User: One tyrosine on this target catches my eye, because several residues from the binder's middle helix touch it. The target is a mycothiol-dependent maleylpyruvate isomerase metal-binding domain-containing protein from Chloroflexota, and the binder is a minibinder of three helices.
Target sequence: MNMETVVEMIRMDRVEWDLLTGILDDHPHHNLHGSGSPWTSRDVYAHLARWISYSNNDMEACCAGREISPPIENIEEMNSGWHQEDSRMTLAEARQKAHDAFNRRILIIQSIRPDRWNKDLEKIARYDGVGHLSAHRSYINI
Starting binder: MTKEEVQEILVKARLEVLREVLGEEESDEELKRWAKFQVEIAGVPEVESEEELQRILSDAKENIRALAEAVKQ

Computed backbone of the complex, before any changes:
């Protein structure tokens, strides 16, 4: 990826983050369609924190020349497992973890030298970010 | 509609948008993997009507198109 493409990706991520989190904060107790069982903003924030941290760890591993996570056999079970593990997390905690994960994503992406980008890093960066965030925003029915 | 049917429709719509925004330099196989992964990690929504599905599809496409256009300004 060249520098212009990285800057555009970060811009898209930031704009979508602001739009999605704005809706989540405006409707903190709304039952959201689109995540299996009815999820609230707490559930979406906790879920985003998990996936963004997951991709952050893979980007850091890839940059360090370490092995990334193995292919996921069942994404639905992974989502369900995290949802159960995070069931006692408050909205404030979930929101903070999600913002921390997103801010770290941006720092990681900005730290990658242009000549170090490869197809594996691009794939990891694009599995999450605007592609994932915009799906959640489209599922919300207000 | 079954969850599997909704998932296939969402993946197909995502692939169209990814092809428009990213796609001339990426193979269809790669874009399909990206589309599938992005839909799967977000979770497949429970859709109660065809109208709700069409709204979700329209929003998913228009949201990414709008963001891609805004970044270029």
């Amino acid at each position: 990826m060249n520098m212009e493409t990285v800057v555009e990706m970060i811009r898209m991520d930031r704009v979508e983050w602001d739009l999605l989190t704005g809706i989540l904060d405006d409707h903190p107790h709304h039952n959201l369609h689109g995540s299996g069982s009815p999820w609230t903003s707490r559930d979406v924030y906790a879920h985003l924190a998990r996936w963004i941290s997951y991709s952050n760890n893979d980007m850091e591993a890839c940059c360090a020349g370490r092995e990334i996570s193995p292919p996921i056999e069942n994404i639905e079970e992974m989502n369900s497992g995290w949802h159960q593990e995070d069931s006692r997390m408050t909205l404030a905690e979930a929101r903070q973890k999600a913002h921390d994960a997103f801010n770290r994503r941006i720092l990681i992406i900005q730290s990658i030298r242009p000549d170090r980008w490869n197809k594996d890093l691009e794939k990891i960066a694009r599995y999450d970010g605007v592609g994932h965030l915009s799906a959640h925003r489209s599922y919300i029915n207000i | 509609m079954t969850k599997e049917e909704v998932q296939e429709i969402l993946v197909k719509a995502r692939l169209e948008v990814l092809r428009e925004v990213l796609g001339e330099e990426e193979s269809d196989e790669e874009l399909k993997r990206w589309a599938k992964f992005q839909v799967e990690i977000a979770g497949v929504p429970e859709v109660e009507s065809e109208e709700e599905l069409q709204r979700i599809l329209s929003d998913a496409k228009e949201n990414i198109r709008a963001l891609a256009e805004a970044v270029k300004q």
The tyrosine is Y127. What surrounds it, and how far can I trust what you tell me?

Expert: Near Y127 the target shows positive charge at K119, K123 and R126, and greasy surface at W51 and I75. Further along come H136, Y139 and a loop from H33 to P38. The binder's helix 2 lies across much of this, flanked by helices 1 and 3. As for trust, structures and binding verdicts alike are computed: the verdicts rest on how good each predicted interface looks, not on a measurement. Whether any of these designs really binds is unknown.

User: Take Q to P at position 38, in the binder's helix 2. How does that variant fare?

Expert: Predicted binding is weaker, so the starting design stays the current lead. Q38's side chain hydrogen-bonds to the backbone of the target's R126, and the residue also rests against Y127 and G131. P38 keeps only the G131 contact. The likely reason is that proline's side chain has no polar group to replace the lost hydrogen bond.

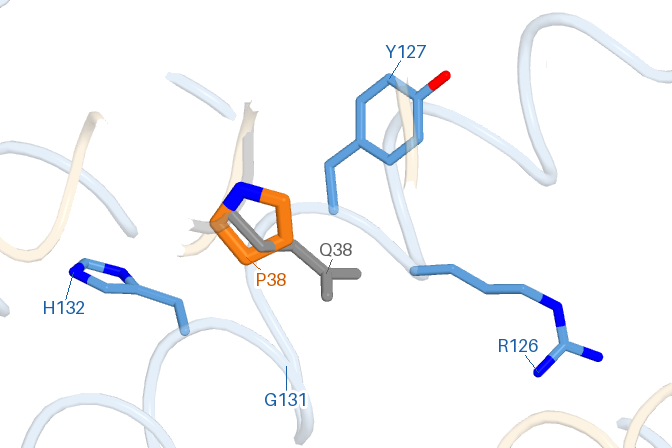
Q to P at position 38, with the old side chain in gray, the new one in orange and target residues R126, Y127, G131 and H132 in blue. Dashes in these pictures mark polar contacts in a single prediction; only those that persist from model to model count as bonds in the text.

User: What about four edits together in helix 2: E to D at position 30, W to Y at position 34, Q to F at position 38 and A to I at position 42?

Expert: The combination is predicted to be strongly deleterious, and none of it is kept. In the lead, E30 forms a salt bridge with K123, W34 covers E122, K123, R126 and Y127, Q38 holds the R126 backbone, and A42 sits against H136 and Y139. The variant's pose is too uncertain to say what the new side chains touch. The loss belongs to the group, and no single edit can be blamed.

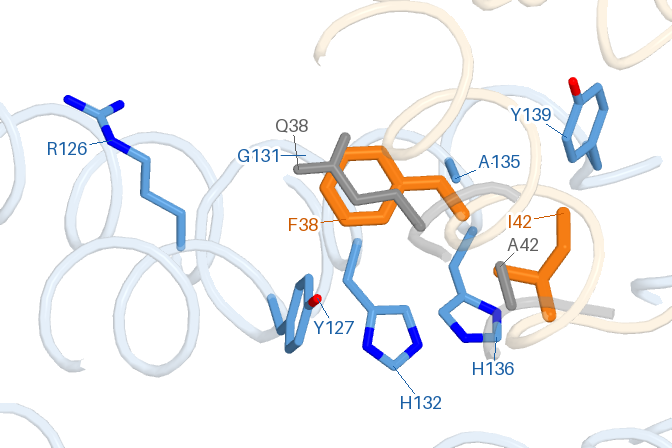
A to I at position 42 and Q to F at position 38, near target residues R126, Y127, H136 and Y139.

User: Next, E to R at position 30, F to W at position 37 and E to Y at position 40, all in helix 2, with E to K at position 48 in the loop that follows.

Expert: Predicted affinity drops sharply, and the lead is unchanged. Before the edits, E30 pairs with K123, F37 nestles against I72, I75 and Y127, E40 lies on I75, and E48 only grazes H33. Again the model settles on no reliable pose. Arginine at 30 would put positive charge near the target's positive K123, a plausible part of the problem, though the edits can't be separated.

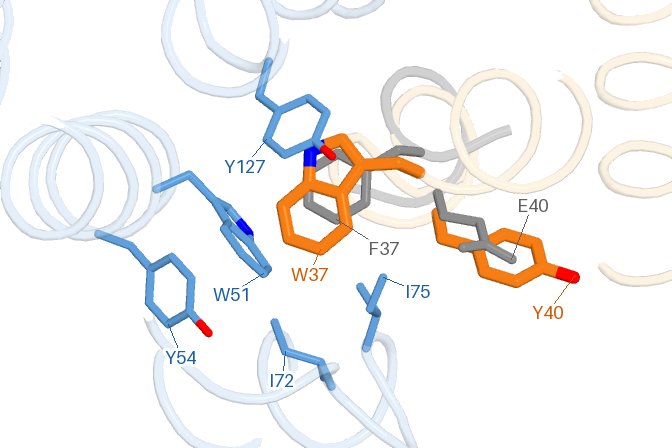
F to W at position 37 and E to Y at position 40, near target residues W51, I72, I75 and Y127.

User: Now a single edit, E to Y at position 26, in the loop between helices 1 and 2.

Expert: This one is predicted to be severely damaging, so E26 stays. E26 forms a salt bridge with the target's K119, although it also sits near the like-charged E122. Y26 merely brushes K119. Tyrosine carries no negative charge to pair with the lysine, which probably accounts for much of the loss. Contacts from R14 to G131 and from L22 to R126 disappear as well.

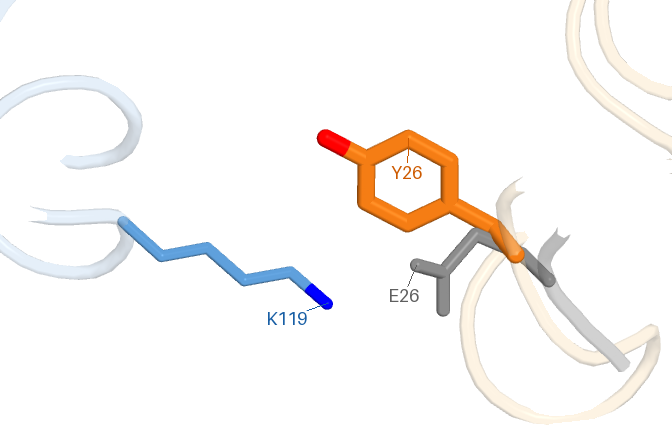
E to Y at position 26, with the old binder laid onto the new pose, beside target residue K119.

User: And R to Q at position 55, in helix 3?

Expert: The variant is predicted to bind far more weakly, and R55 is retained. Its side chain hydrogen-bonds to the backbone of S138 and lies against N141, both on the target. Q55 makes no lasting contact with the target at all. Glutamine is shorter and uncharged, so it probably can't replace what arginine does here. Nearby, D59 also loses its contact with S138.

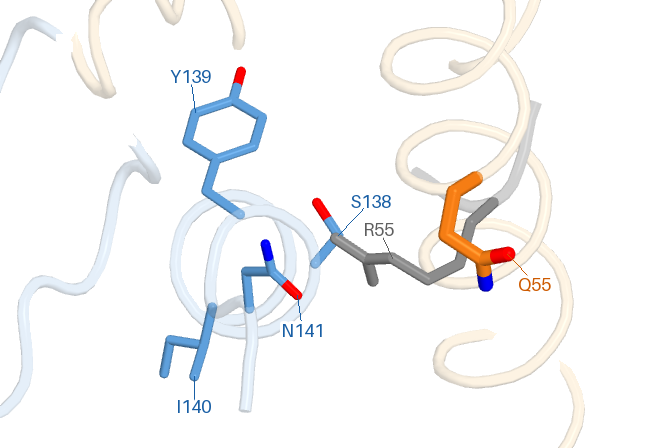
R to Q at position 55, near target residues S138, Y139, I140 and N141.

User: E to Y at position 40 came up earlier in a group. What does it do alone, still in helix 2?

Expert: Alone, too, it is predicted to be highly deleterious, and E40 remains. That is surprising from the contacts at the site: E40 touches I75, while Y40 touches both I75 and E76, and its backbone hydrogen-bonds to N79. Elsewhere, R14 loses the G131 backbone, L22 loses R126 and W34 loses K123. The bulkier tyrosine may disturb the fit of the whole binder, but the contacts don't prove it.

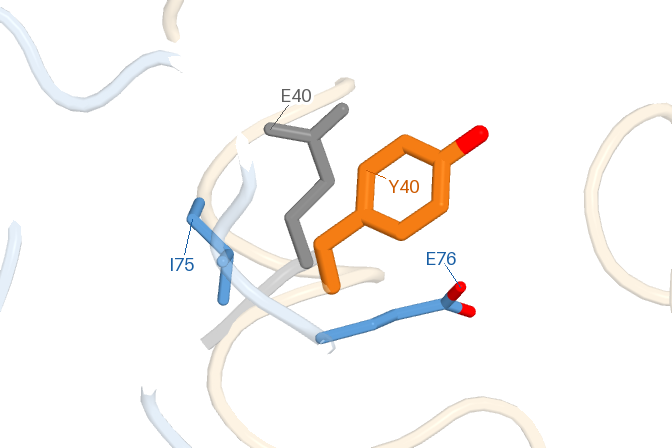
E to Y at position 40, near target residues I75 and E76.

User: Consider E to K at position 30 and A to L at position 42 in helix 2, E to G at position 46 in the loop, and L to K at position 67 in helix 3.

Expert: Predicted binding is much weaker, and the lead carries on without these edits. In it, E30 pairs with K123, A42 meets H136 and Y139, E46 lightly touches H33 and G34, and L67 sits among M12, V15 and E16. The new pose is unreliable, so new contacts can't be read. Lysine at 30 would swap an attraction to K123 for a repulsion, but its share of the loss is unknown.

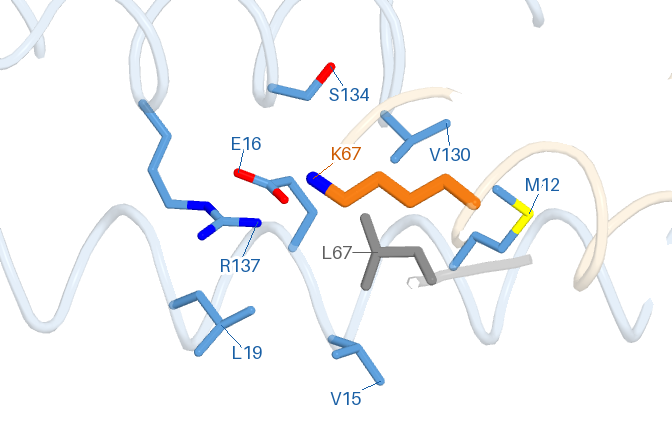
L to K at position 67, with the variant laid onto the earlier design's pose, near target residues M12, V15, E16 and L19.

User: Then E to P at position 30 in helix 2, P to E at position 45 and E to W at position 48 in the loop, and V to A at position 71 in helix 3.

Expert: The group is predicted to be very damaging, and nothing from it is adopted. The lead has the E30 salt bridge with K123, P45 against Y139, E48 close to H33, and V71 against E8, R11 and M12. None of the replacements can be placed with confidence. Proline at 30 can't supply the charge that pairs with K123, but the other edits could matter just as much.

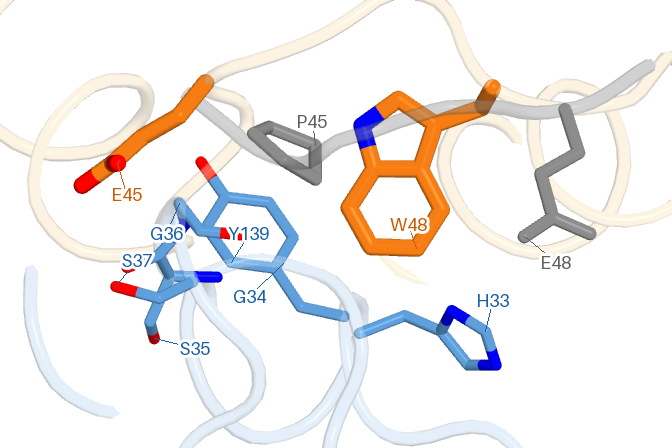
P to E at position 45 and E to W at position 48, with the variant laid onto the earlier design's pose, near target residues H33, S35, G36 and Y139.

User: What follows from R to L at position 14 in helix 1, E to D at position 26 in the loop after it, A to V at position 42 in helix 2, and E to D at position 46 in the next loop?

Expert: Another steep fall in predicted affinity, so the lead holds. R14's side chain hydrogen-bonds to the backbone of G131, E26 pairs with K119, A42 touches H136 and Y139, and E46 skims H33 and G34. The variant has no trustworthy pose to compare. Leucine at 14 can't make R14's hydrogen bond, one possible contributor among several.

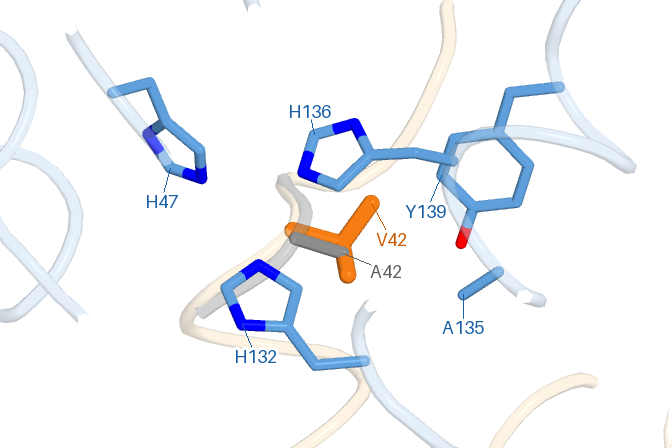
A to V at position 42, near target residues H47, H132, A135, H136 and Y139.

User: Back to position 40 in helix 2, this time E to T alone.

Expert: It is predicted to be deleterious, though not as severely as tyrosine there, and E40 stays. Both E40 and T40 rest on I75, so the local contact doesn't explain the result. Losses appear elsewhere: L22 from R126, W34 from K123 and F37 from I72. R55 gains a hydrogen bond to the backbone of I140, evidently not enough to compensate.

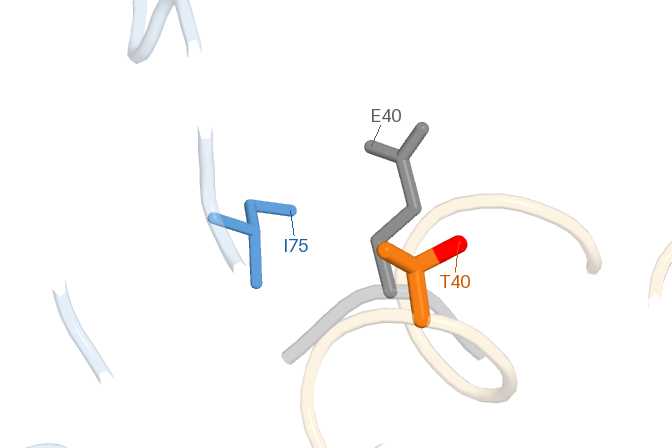
E to T at position 40, near target residue I75.

User: F to Y at position 37, in helix 2?

Expert: Predicted binding is essentially unchanged, so the edit is tolerated but not carried forward. F37 touches I72, I75 and Y127. Y37 keeps I75 and Y127 and gives up I72. The two side chains are both aromatic and close in size, which probably explains why so little changes.

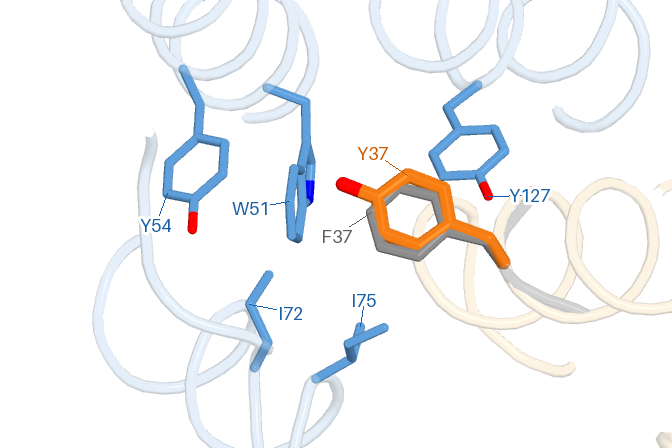
F to Y at position 37, near target residues W51, Y54, I72, I75 and Y127.

User: A to S at position 42, near the end of helix 2?

Expert: This edit is predicted to be beneficial, and S42 joins the current lead. A42 sits against H136 and Y139. S42 keeps both neighbors and adds a hydrogen bond to Y139. Serine is nearly as small as alanine but polar, so it probably gains that bond without crowding the site. The gain comes despite the loss of the E30 salt bridge with K123 and the hydrogen bond from G43's backbone to Y139.

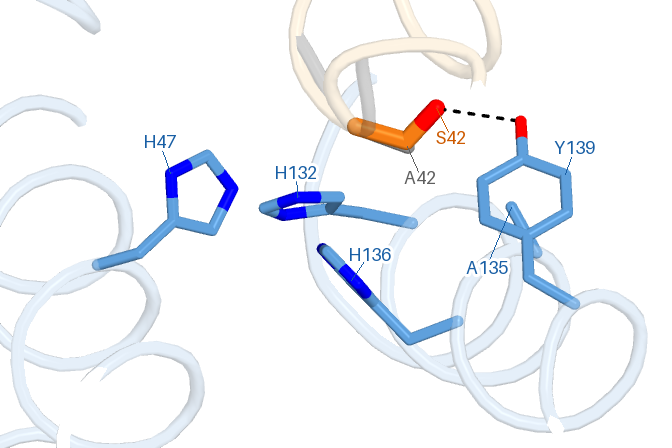
A to S at position 42, near target residues H47, H132, A135, H136 and Y139.

User: With S42 in place, take L to Y at position 22 in helix 1, E to Y at position 40 and I to M at position 41 in helix 2, and V to M at position 71 in helix 3.

Expert: The variant is predicted to bind far more weakly, and the lead keeps its residues. Y22 has only a faint contact with R126, where L22 had a firm one. Y40 still touches I75. M41 keeps its backbone hydrogen bonds to H47 and N79 and reaches Y127 and D128, but leaves I75. M71 moves from R11 and M12 to T5, M9 and R126. Tyrosine at 40 did badly alone in the earlier lead, so it is a suspect here, not a proven cause.

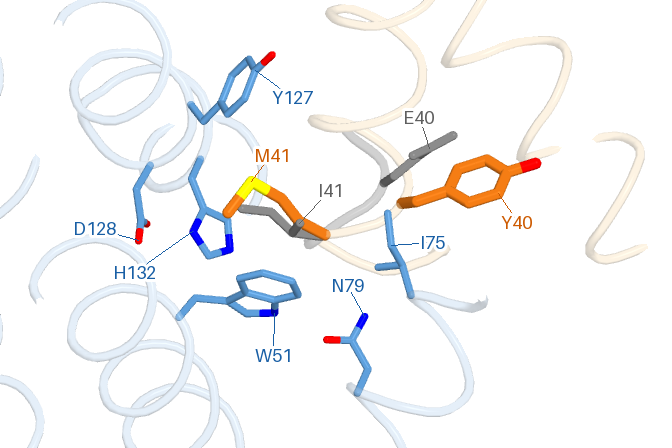
I to M at position 41 and E to Y at position 40, near target residues W51, I75, N79, Y127 and D128.

User: F to Y at position 37 again, now beside S42?

Expert: This time predicted affinity increases, and Y37 is carried forward with S42. F37 touches W51, I75 and Y127, while Y37 keeps only I75 and Y127. The improvement shows up elsewhere: E30 regains its salt bridge with K123, and the backbones of S42 and G43 hydrogen-bond to H33. The same edit was neutral beside A42, so its value seems to depend on its surroundings, though the contacts don't settle why.

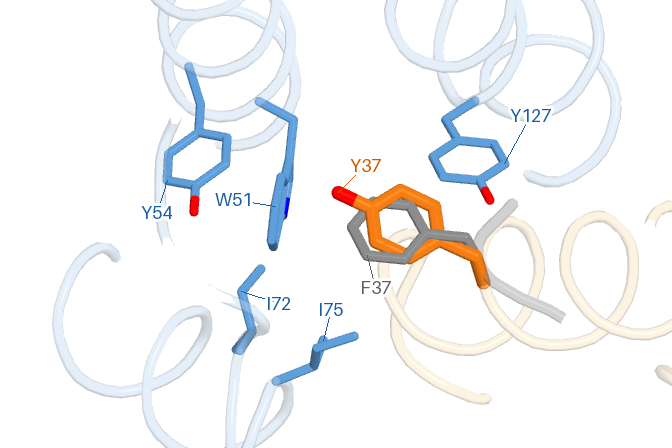
F to Y at position 37 in the S42 background, near target residues W51, Y54, I72, I75 and Y127.

User: Next, Y to M at position 37, Q to Y at position 38 and S to A at position 42 in helix 2, with V to I at position 71 in helix 3.

Expert: Together they are predicted to be strongly deleterious, so Y37, Q38, S42 and V71 all remain. M37 holds Y127 but lets go of I75. Y38 touches Y127 and G131 without Q38's hydrogen bond to the R126 backbone. A42 keeps Y139 but loses both H136 and the serine's hydrogen bond to Y139. I71 shifts from R11 and M12 to R126. The lost polar contacts are a reasonable explanation, but the edits aren't isolated.

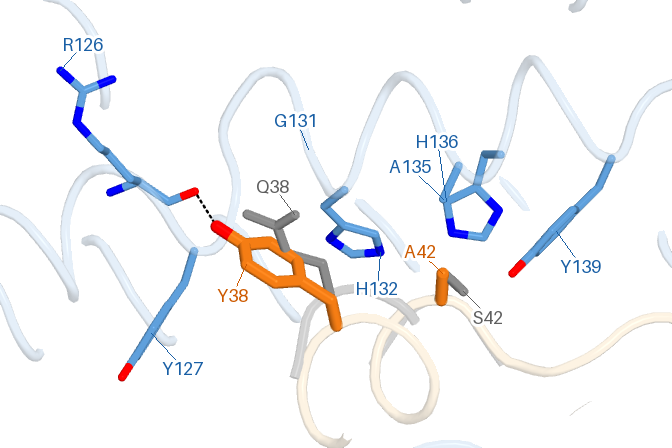
S to A at position 42 and Q to Y at position 38, near target residues R126, Y127, G131, H136 and Y139.

User: What of E to H at position 40 and I to R at position 41 in helix 2, with D to S at position 59 and I to M at position 64 in helix 3?

Expert: The set is predicted to be advantageous, and all four edits enter the lead. H40 still touches I75, and its backbone now hydrogen-bonds to N79. I41 lies on W51, I75 and H132. R41 keeps W51 and H132, forms a salt bridge with D128 and hydrogen-bonds to the Y127 backbone. S59 retains only a trace of D59's contact with S138, while M64 gains Y127. Y37 also hydrogen-bonds to D128, and E26 switches its salt bridge from K119 to K123. Arginine's positive charge suits D128, a likely contributor, but no single edit can claim the gain.

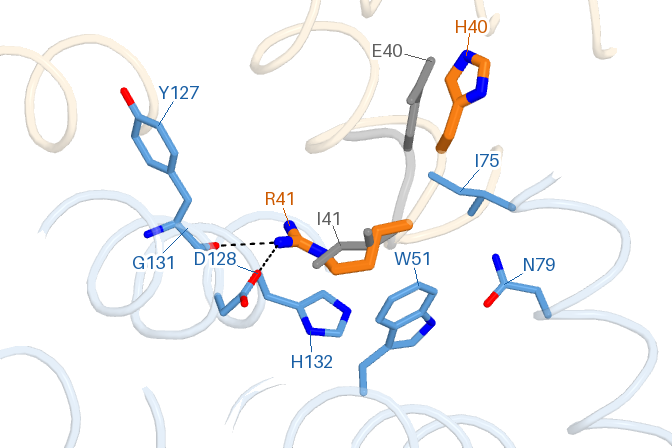
I to R at position 41 and E to H at position 40, near target residues W51, I75, N79, Y127, D128 and H132.

User: And P to M at position 45, in the loop after helix 2?

Expert: Predicted binding is far weaker, and P45 stays. Both P45 and M45 touch Y139, so that contact isn't the explanation. What goes missing is nearby: Q38's hydrogen bond to the G131 backbone, S42's backbone bond to H33, and the backbone pairing of E46 with H33. Methionine is more flexible than proline, so the loop may hold its shape less well, but that is only an inference.

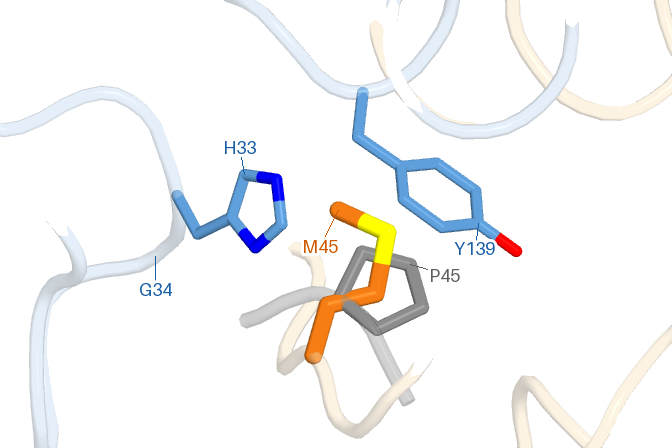
P to M at position 45, near target residues H33, G34 and Y139.

User: Which design comes out on top, and what does it carry?

Expert: The current lead is the best overall. It differs from the start by Y37, H40, R41, S42, S59 and M64, and is predicted to bind far more tightly than the starting binder.
Final binder: MTKEEVQEILVKARLEVLREVLGEEESDEELKRWAKYQVHRSGVPEVESEEELQRILSSAKENMRALAEAVKQ

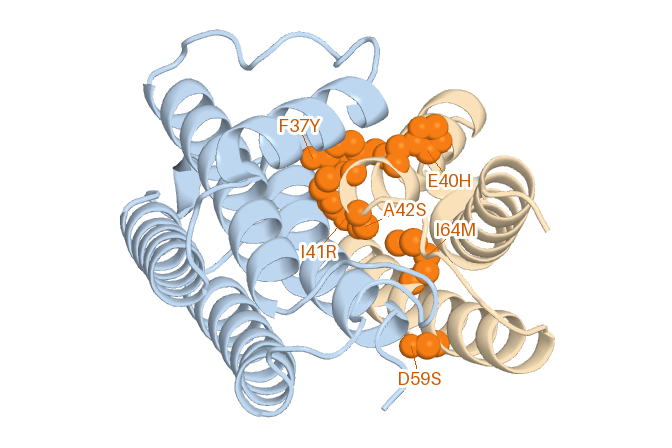
The whole final complex, with the target in pale blue, the binder in pale orange and the side chains that differ from the start as orange spheres.

User: So what does this target want from a binder?

Expert: The predictions favor a helix 2 that mixes aromatic and polar side chains. Position 37 suits tyrosine against I75 and Y127, at least beside S42. Position 38 favors glutamine, whose side chain can hold the target's backbone; proline alone is worse, and phenylalanine and tyrosine appear only in failing groups. Position 42 favors something small and polar: serine helps alone, while bulkier residues appear only in groups that do badly. At 41, arginine looks well matched to D128, and at 40, histidine is acceptable, but both arrived in one successful group. Tyrosine and threonine at 40 each do worse alone.

Around that helix, position 26 wants a negative charge facing K119 and K123, position 55 wants arginine's long polar reach to S138 and N141, and position 45 wants proline. Keeping E30 opposite K123 and W34 near Y127 seems prudent, though both were changed only in groups.

What to avoid is losing the charge at 26, shortening the side chain at 55, replacing the proline at 45, or putting tyrosine at 40. A new contact is not enough by itself: tyrosine at 40 gains some and is still predicted to bind much more weakly.